Mutating a minibinder against an archaeal Lrp/AsnC family transcriptional regulator

Target sequence: MVDKKSAEIDRSDIEEAMKSYYQDEPVKALIGLKVDTKYTDEIAKAVSLYENIVDVYLVTGDMDLLLKGYFENFKVLKDFLVKEVPKITGVKETKTMQVVTTFKEDGKVIDI

Starting binder, 85 residues: SSERERAVRFISQLLEFFRSDDDDPDVAIAAAEFGAGFLAKADEDELDELLDRVSDEGGVSSTEIDFARMFLTYLRHHFRRIRRR

In silico complex, binder last:
């Protein structure tokens, strides 16, 4: 490929970036839920049924529940957030963060 | 229109792709070519403004905006690596 620092990002660069949407490259995410407090326990039970969700916490702060999940790719995460979560009565908002790197988890330092 | 208007169109088309059961990414890829330059340069405030604008147009749920923000941040990071060269 010719180096074109002044040129725009080309189509092949974009296709490479979009591959992760469909590829089997696991996405680890932390998902905050803001909920109607009337339904907190029901929501916690509902999200706990999904195999992708490995941790569910009731937390203090701006969000009410914090979930940790593993998804085969971005499309599976999108389906959870866009198609599944809206079926759960009482979820007002989500705030999702992709975990790019895990440095330490459950007291164990992870190799970088 | 302006580069900003092109970025709004890209985000709108990406959201439509996310909502679709169709697994054809061509619309999203073509839109990304159009908006990639802006996305690579934008700071967090500019990205938030674009997402707010798309959200204000209506017909978009909060979870759709949430996923789009996260995915656009991923794309922006990738495009910045390319441009650093």
């Amino acid at each position: 490929m010719v180096d074109k620092k002044s040129a725009e990002i080309d189509r092949s660069d974009i296709e490479e970036a979009m591959k992760s949407y469909y590829q089997d490259e696991p996405v680890k995410a932390l998902i905050g839920l803001k909920v109607d407090t009337k339904y907190t326990d029901e929501i916690a039970k509902a999200v706990s049924l999904y195999e992708n969700i490995v941790d569910v916490y009731l937390v203090t702060g701006d969000m009410d529940l914090l979930l940790k999940g593993y998804f085969e790719n971005f499309k599976v995460l999108k389906d959870f957030l866009v198609k599944e979560v809206p079926k759960i009565t009482g979820v007002k908002e989500t705030k999702t963060m992709q975990v790019v790197t895990t440095f330490k988890e459950d007291g164990k330092v992870i190799d970088i | 229109s302006s580069e900003r208007e092109r970025a709004v169109r890209f985000i709108s088309q990406l959201l439509e792709f996310f909502r679709s059961d169709d697994d054809d990414p061509d619309v999203a890829i073509a839109a990304a070519e159009f908006g990639a330059g802006f996305l690579a340069k934008a700071d967090e405030d500019e990205l938030d403004e674009l997402l707010d604008r798309v959200s204000d147009e209506g017909g978009v749920s909060s979870t759709e905006i949430d996923f789009a923000r996260m995915f656009l941040t991923y794309l922006r990071h990738h495009f910045r690596r390319i441009r650093r060269r």

The site on this regulator combined a helical face bearing Ile14, Met18 and Tyr21, a helix carrying Phe74, Leu77, Lys78 and Leu81, and a strand running from Lys92 to Gln98. The binder met it with helices 1, 2 and 4. Every structure and outcome here came from computer prediction, not from an assay. Each trial was made on the current lead, initially the starting binder, and compared with it.

As for the first trial, F17M/A30W/D66Q, the binder was predicted to bind far more loosely, and no reliable pose emerged. Binder Phe17 had rested on target Tyr21 and Tyr22, while Ala30 had no steady partner. Binder Asp66 had hydrogen-bonded to target Thr94 and Thr96, an arrangement that a longer, neutral glutamine may not reproduce.

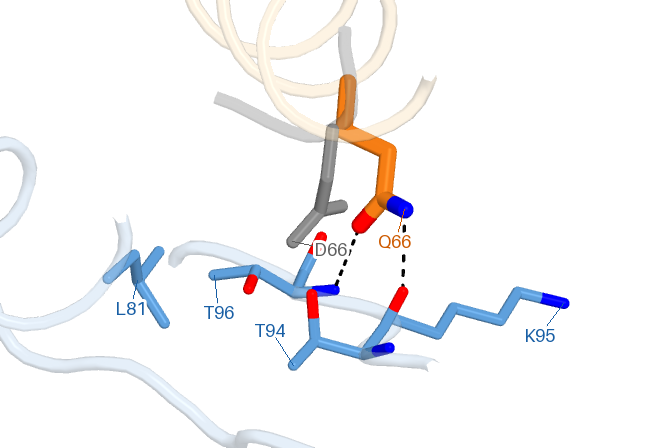
D66Q beside target Leu81, Thr94, Lys95 and Thr96, with the old side chain gray, the new one orange and target residues blue. The close-ups each come from a single predicted structure, whose polar contacts are dashed; the description keeps to bonds found in a majority of the models.

Modeling suggested that, upon D23P/P25V, the binder lost affinity. Its loop residue 23 traded a salt bridge with target Lys75 for packing on Tyr22, and Val25, in helix 2, moved to target Glu15 and Lys19. Binder Phe17 and Phe18 both left target Tyr21, so relocating the rigid proline may have disturbed the neighboring aromatic packing.

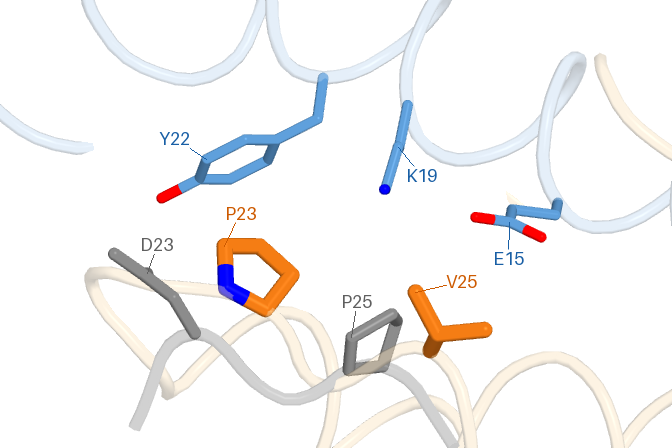
P25V and D23P near target Glu15, Lys19 and Tyr22, with the old binder laid onto the new pose.

Next came D21L/D66W, which greatly hurt predicted binding and left no trustworthy pose. Binder Asp21, in the loop, had paired with target Lys83, and Asp66, in helix 4, had gripped the target strand. Leucine and tryptophan lack the carboxylates that made those interactions.

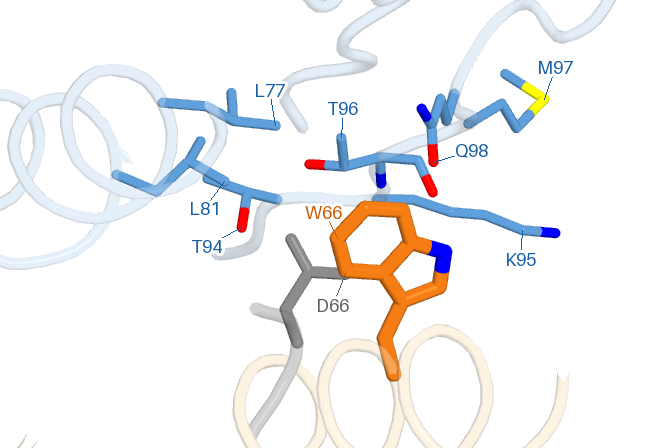
D66W with target Leu77, Leu81 and Thr94 through Gln98.

The L14I/E33P/A40K variant engaged the target less strongly in the model. Binder Pro33 lost the glutamate's salt bridge to target Arg11 and its packing on Ile14, and proline probably strained helix 2. The pose shifted, and although binder Lys40 reached the backbone of target Ser6 and Ala7, binder Phe17 and Phe18 again left target Tyr21. Binder position 14 contributed little either way.

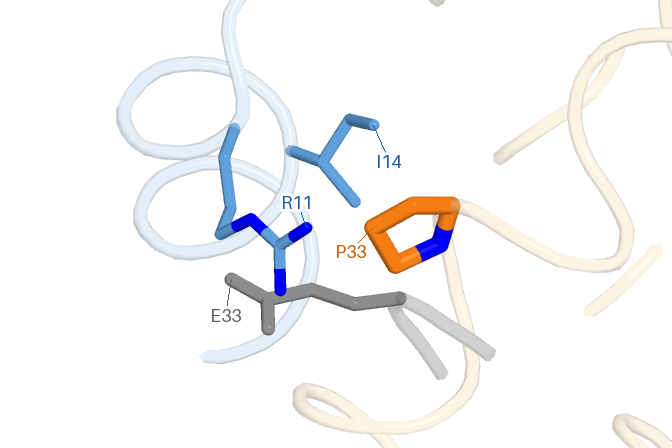
E33P with target Arg11 and Ile14.

With F18V/P25A/F71W, the binder was expected to bind about as tightly as the current lead, which stayed in place. Binder Trp71 covered target Met18, Tyr21 and Phe74 as the phenylalanine had, and Ala25 still met target Tyr22. Binder Val18 lost target Tyr21 and a backbone hydrogen bond to Lys78, apparently at little net cost.

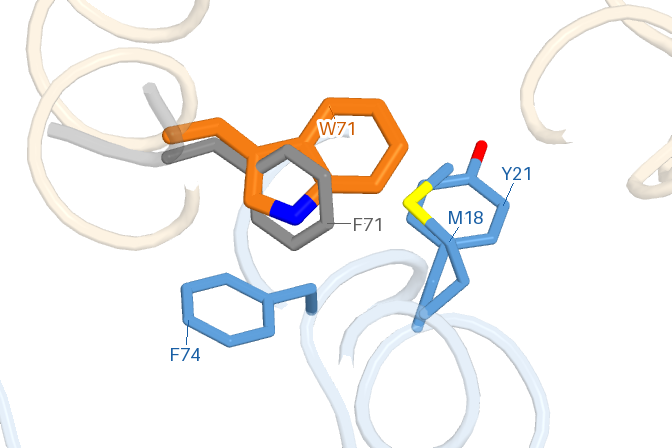
F71W with target Met18, Tyr21 and Phe74.

Upon F17L/D21Q/F67K, modeled affinity fell steeply and the complex could not be placed with confidence. Binder Phe67 had sat among target Tyr21, Phe74, Leu77, Lys78 and Leu81. A lysine in that greasy pocket, beside another positive charge, was the likeliest culprit, though the binder also gave up its ring at 17 and its charge at 21.

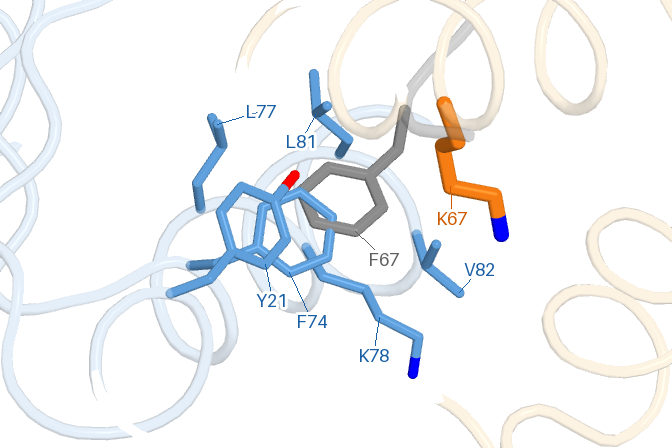
F67K with target Tyr21, Phe74, Leu77, Lys78, Leu81 and Val82.

Then came D26E/S62F, which helped predicted binding and became the current lead. Both original residues had only grazed the target. In binder helix 2, the longer Glu26 formed a salt bridge with target Arg11, and in helix 4, Phe62 lay along target Val91 through Thr94. Either addition could have supplied the gain.

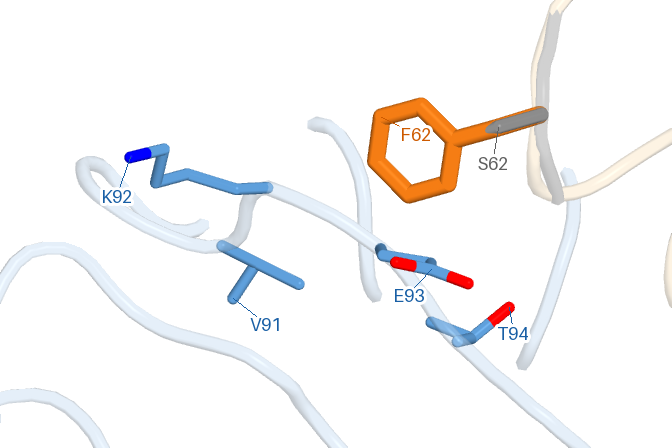
S62F with target Val91, Lys92, Glu93 and Thr94.

The F34E/L75N variant was computed to engage the target less strongly. Binder residue 34 made no steady contact in either form, and residue 75 only brushed target Ala17. Next door, however, binder Tyr74 lost its hydrogen bonds to target Ala17 and Ser20. Making two hydrophobic positions polar may have loosened the binder's own packing.

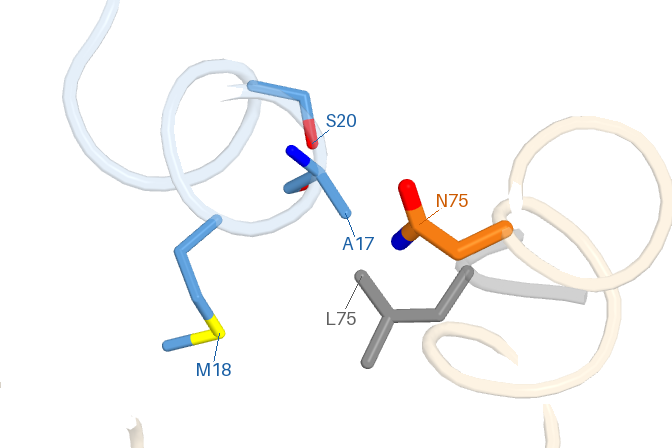
L75N with target Ala17, Met18 and Ser20.

As for P25L/A36S/F67Y, predicted binding was looser. Binder Leu25 added target Met18, but Ser36 lost target Ile14. Binder Tyr67 kept target Lys78 and Leu81 while withdrawing from Tyr21, Phe74 and Leu77, which suggested that the pocket accommodated a hydroxyl poorly.

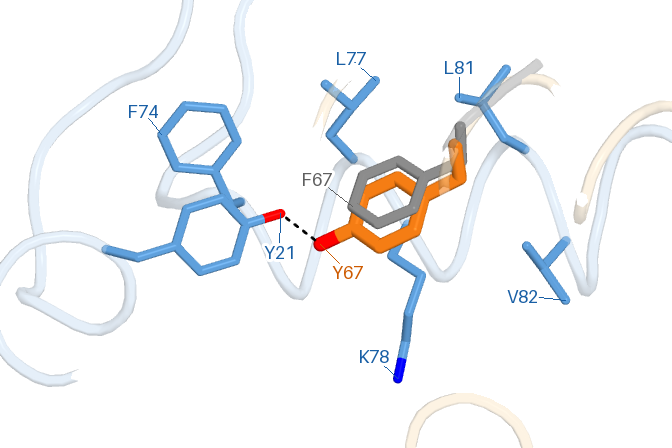
F67Y with target Tyr21, Phe74, Leu77, Lys78, Leu81 and Val82.

Modeling suggested that, upon F17L/T63G/R83L, the binder retained its affinity, and the current lead was kept. Binder Gly63 surrendered the threonine's hydrogen bond to the backbone of target Leu81. Meanwhile binder Leu17 packed on target Tyr21 and Tyr22, and Leu83 on target Glu8 and Ile9. Either the hydrogen bond mattered little or the extra packing offset its loss.

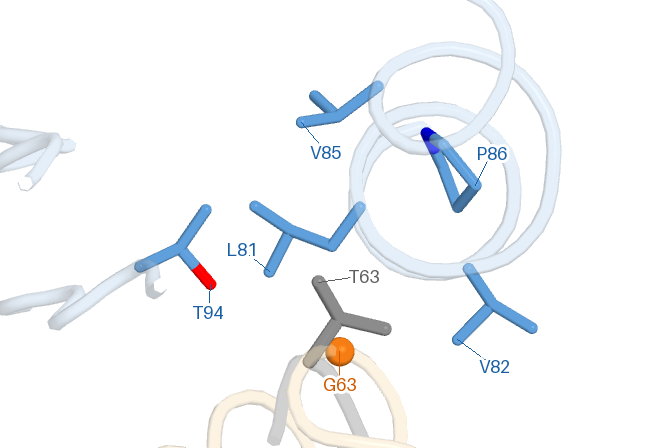
T63G with target Leu81, Val82, Val85, Pro86 and Thr94.

The next trial, D22S/A32L/I82V, improved computed binding and became the current lead. Binder Ser22 made a backbone hydrogen bond to target Tyr22, and binder Val82 met target Ile9 as well as Asp13. Where the small alanine had hardly reached, binder Leu32 packed on target Ile14 and Met18. Better coverage of this hydrophobic face plausibly helped, although binder Ile29 lost target Glu15 and Met18.

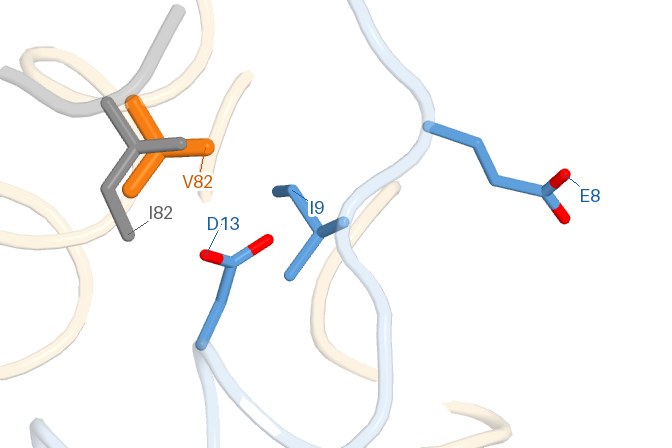
I82V with target Glu8, Ile9 and Asp13.

The F17M/F62Y/M70S variant was predicted to engage the target less strongly. Binder Tyr62 kept the strand packing and added a hydrogen bond to the backbone of target Val91, while Met17 lost target Tyr22. Binder Met70 had spanned target Phe74, Leu77, Thr96 and Gln98, but serine reached only Thr96, probably leaving a hollow between helix and strand.

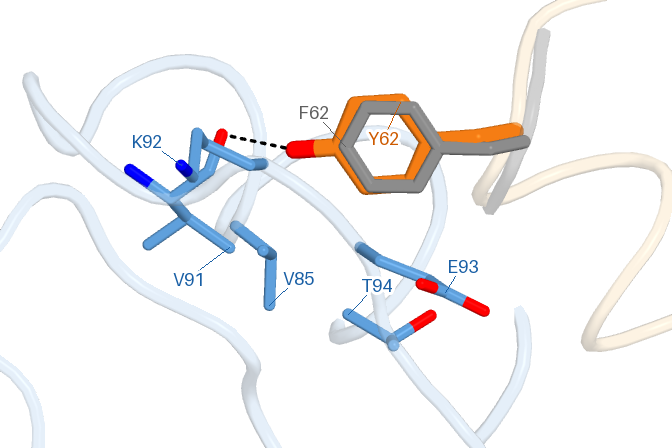
F62Y with target Val85 and Val91 through Thr94.

With F79M/V82I/R83F, at the end of helix 4, the binder was expected to bind more loosely. Binder Phe79 had covered target Ile9, Ile14 and Ala17, whereas methionine held only Ile9. Binder Ile82 lost target Ile9, and Phe83 merely kept the arginine's contact with it. The broad ring at 79 seemed the better match for this patch.

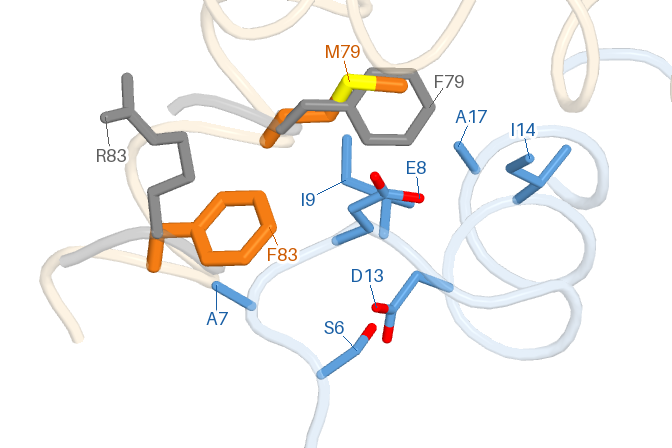
F79M and R83F with target Ser6 through Ile9, Asp13, Ile14 and Ala17.

Upon F62R/M70R/R84S, the binder lost a great deal of modeled affinity, with no dependable pose. Binder Arg84 had scarcely touched the target. The new arginines replaced well-packed hydrophobic residues, and a charge at binder position 70, against target Phe74 and Leu77, would presumably be costly to bury.

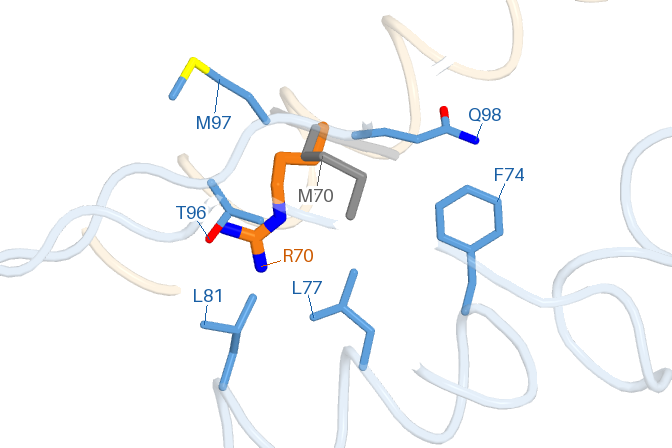
M70R near target Phe74, Leu77, Leu81 and Thr96 through Gln98, with the variant laid onto the earlier design's pose.

Then came F67W/Y74N, which hurt predicted binding badly. Binder Trp67 stayed in the pocket but lost target Tyr21. Binder Asn74 hydrogen-bonded to target Gln98 but gave up the tyrosine's contacts with target Ser20 and Phe74, and binder Met70 lost target Gln98. An oversized ring at one position and a missing ring at the other may both have contributed.

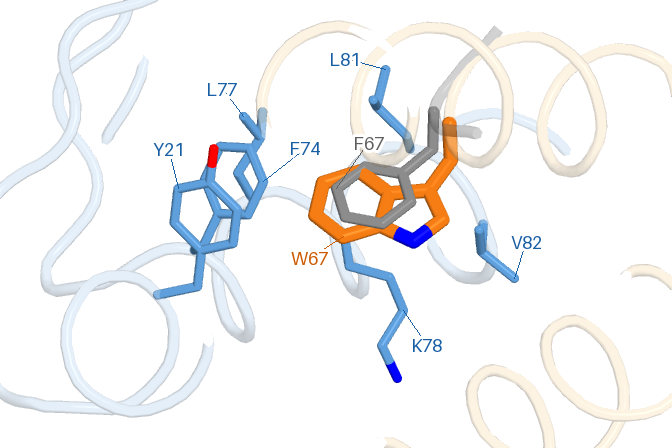
F67W with target Tyr21, Phe74, Leu77, Lys78, Leu81 and Val82.

The T63G/F71R/H77F variant engaged the target more strongly in the model and became the current lead. Binder Arg71 still packed on target Tyr21 and Phe74 and added a hydrogen bond to Gln98, as suits a long side chain with a polar tip. Binder Phe77 reached target Val100, where histidine had made no steady contact, and Phe17 picked up the target Met18 that position 71 had released. Binder Gly63 again lost the bond to target Leu81, and since it had appeared in a neutral trial, the other two mutations were the likelier contributors.

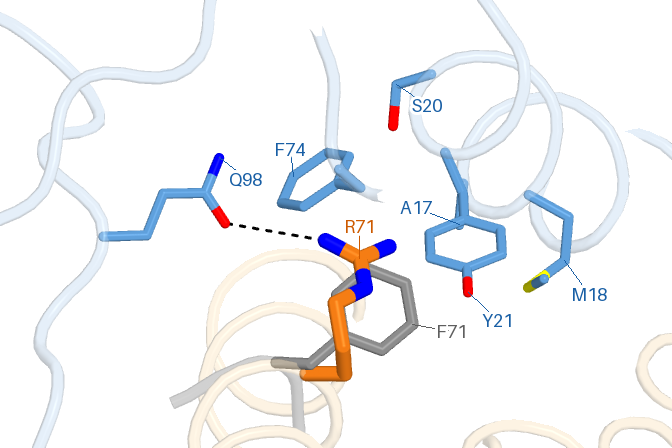
F71R with target Ala17, Met18, Ser20, Tyr21, Phe74 and Gln98.

As for A28E/I29K/G63Q, predicted binding was far looser. Binder Ala28 and Ile29 had packed on target Met18 and Ile14. Glu28 made only glancing contact, and Lys29, though paired with target Glu15, sat near the like charge of Arg11, which lost its salt bridge to binder Glu26. Binder Gln63 packed on target Leu81, but that apparently could not offset charging a hydrophobic stretch of helix 2.

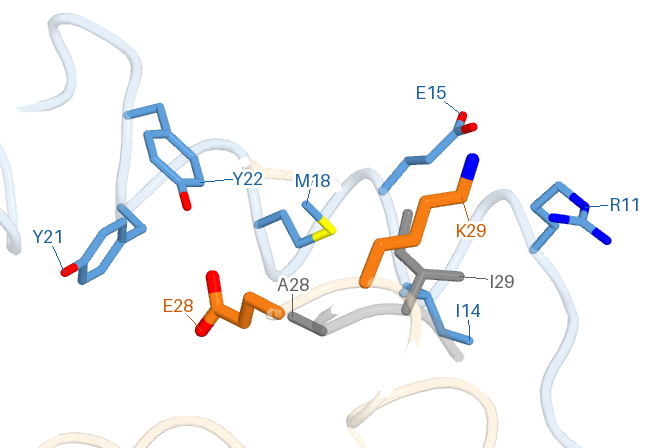
I29K and A28E with target Arg11, Ile14, Glu15, Met18, Tyr21 and Tyr22.

Modeling suggested that, upon E26R/F62L, the binder retained its affinity, so the current lead stood. Yet binder Arg26 lost the salt bridge to target Arg11, and Leu62 lost nearly all the strand packing. The contacts did not explain this result, and it cautioned against treating either earlier gain as essential.

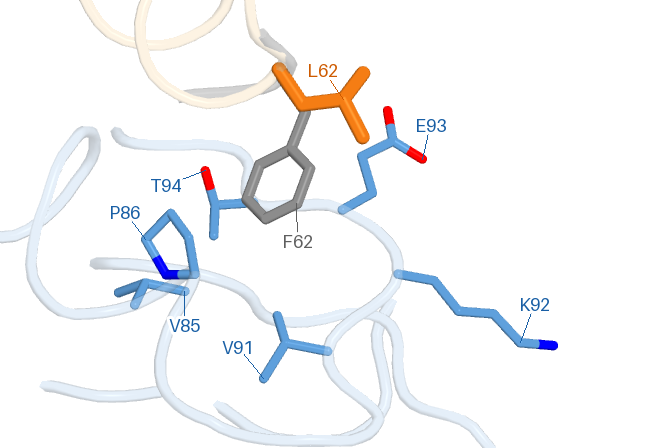
F62L with target Val85, Pro86 and Val91 through Thr94.

The F18I/F67Y trial hurt computed binding. Binder Ile18 kept its backbone hydrogen bond to target Lys78, but both mutated residues lost their packing on target Tyr21. Since valine at 18 had been tolerated in an earlier combination, while tyrosine at 67 had already accompanied a loss, suspicion fell mainly on the tyrosine.

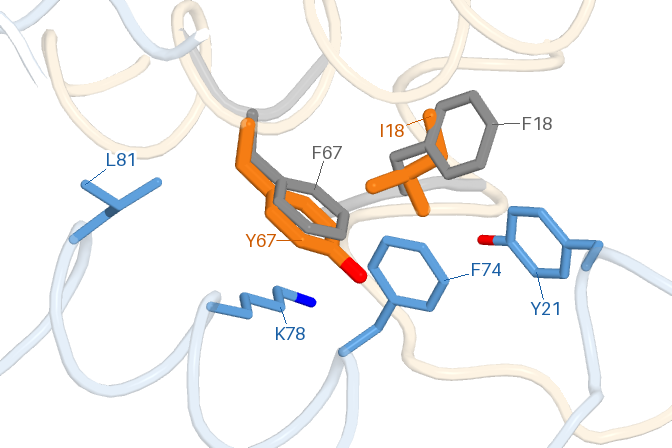
F67Y and F18I with target Tyr21, Phe74, Lys78 and Leu81.

The best design overall combined D26E/S62F, D22S/A32L/I82V and T63G/F71R/H77F. It had a confidently modeled interface and was predicted to bind far better than the starting binder.

Final sequence: SSERERAVRFISQLLEFFRSDSDDPEVAIAALEFGAGFLAKADEDELDELLDRVSDEGGVSFGEIDFARMRLTYLRFHFRRVRRR

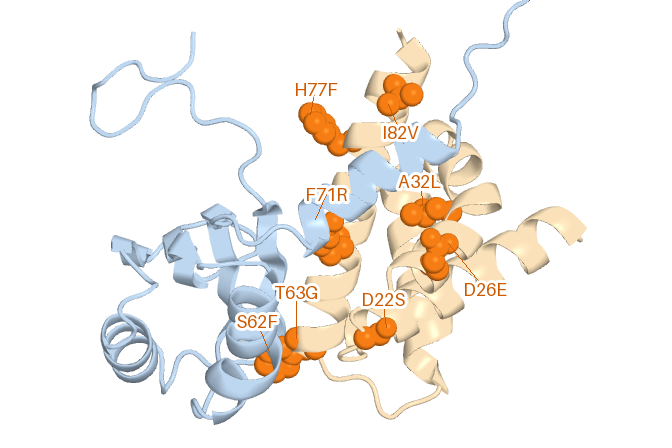
The final complex, with the target pale blue, the binder pale orange and side chains that differ from the start as orange spheres.

The predictions favored a hydrophobic center on binder helix 4: phenylalanine at 67 in the pocket of target Tyr21, Phe74 and Leu81, and methionine at 70 between target Phe74 and Thr96. Beside these, they favored aspartate at 66 to hydrogen-bond with target Thr94 and Thr96, and tyrosine at 74. Every variant that replaced one of these lost predicted affinity, although none was changed alone.

Around that center, the models preferred nonpolar binder residues at 28, 29, 32, 36, 79 and 82 over the target's Ile9, Ile14 and Met18 face, and a hydrophobe at 17 against target Tyr21. Arginine at 71 and phenylalanine at 77 extended the interface to target Gln98 and Val100, while binder positions 26, 62 and 63 seemed more forgiving. The predictions argued against charges at binder 28, 29, 67 or 70, tyrosine or tryptophan at 67, a small residue at 70, and proline in the middle of helix 2.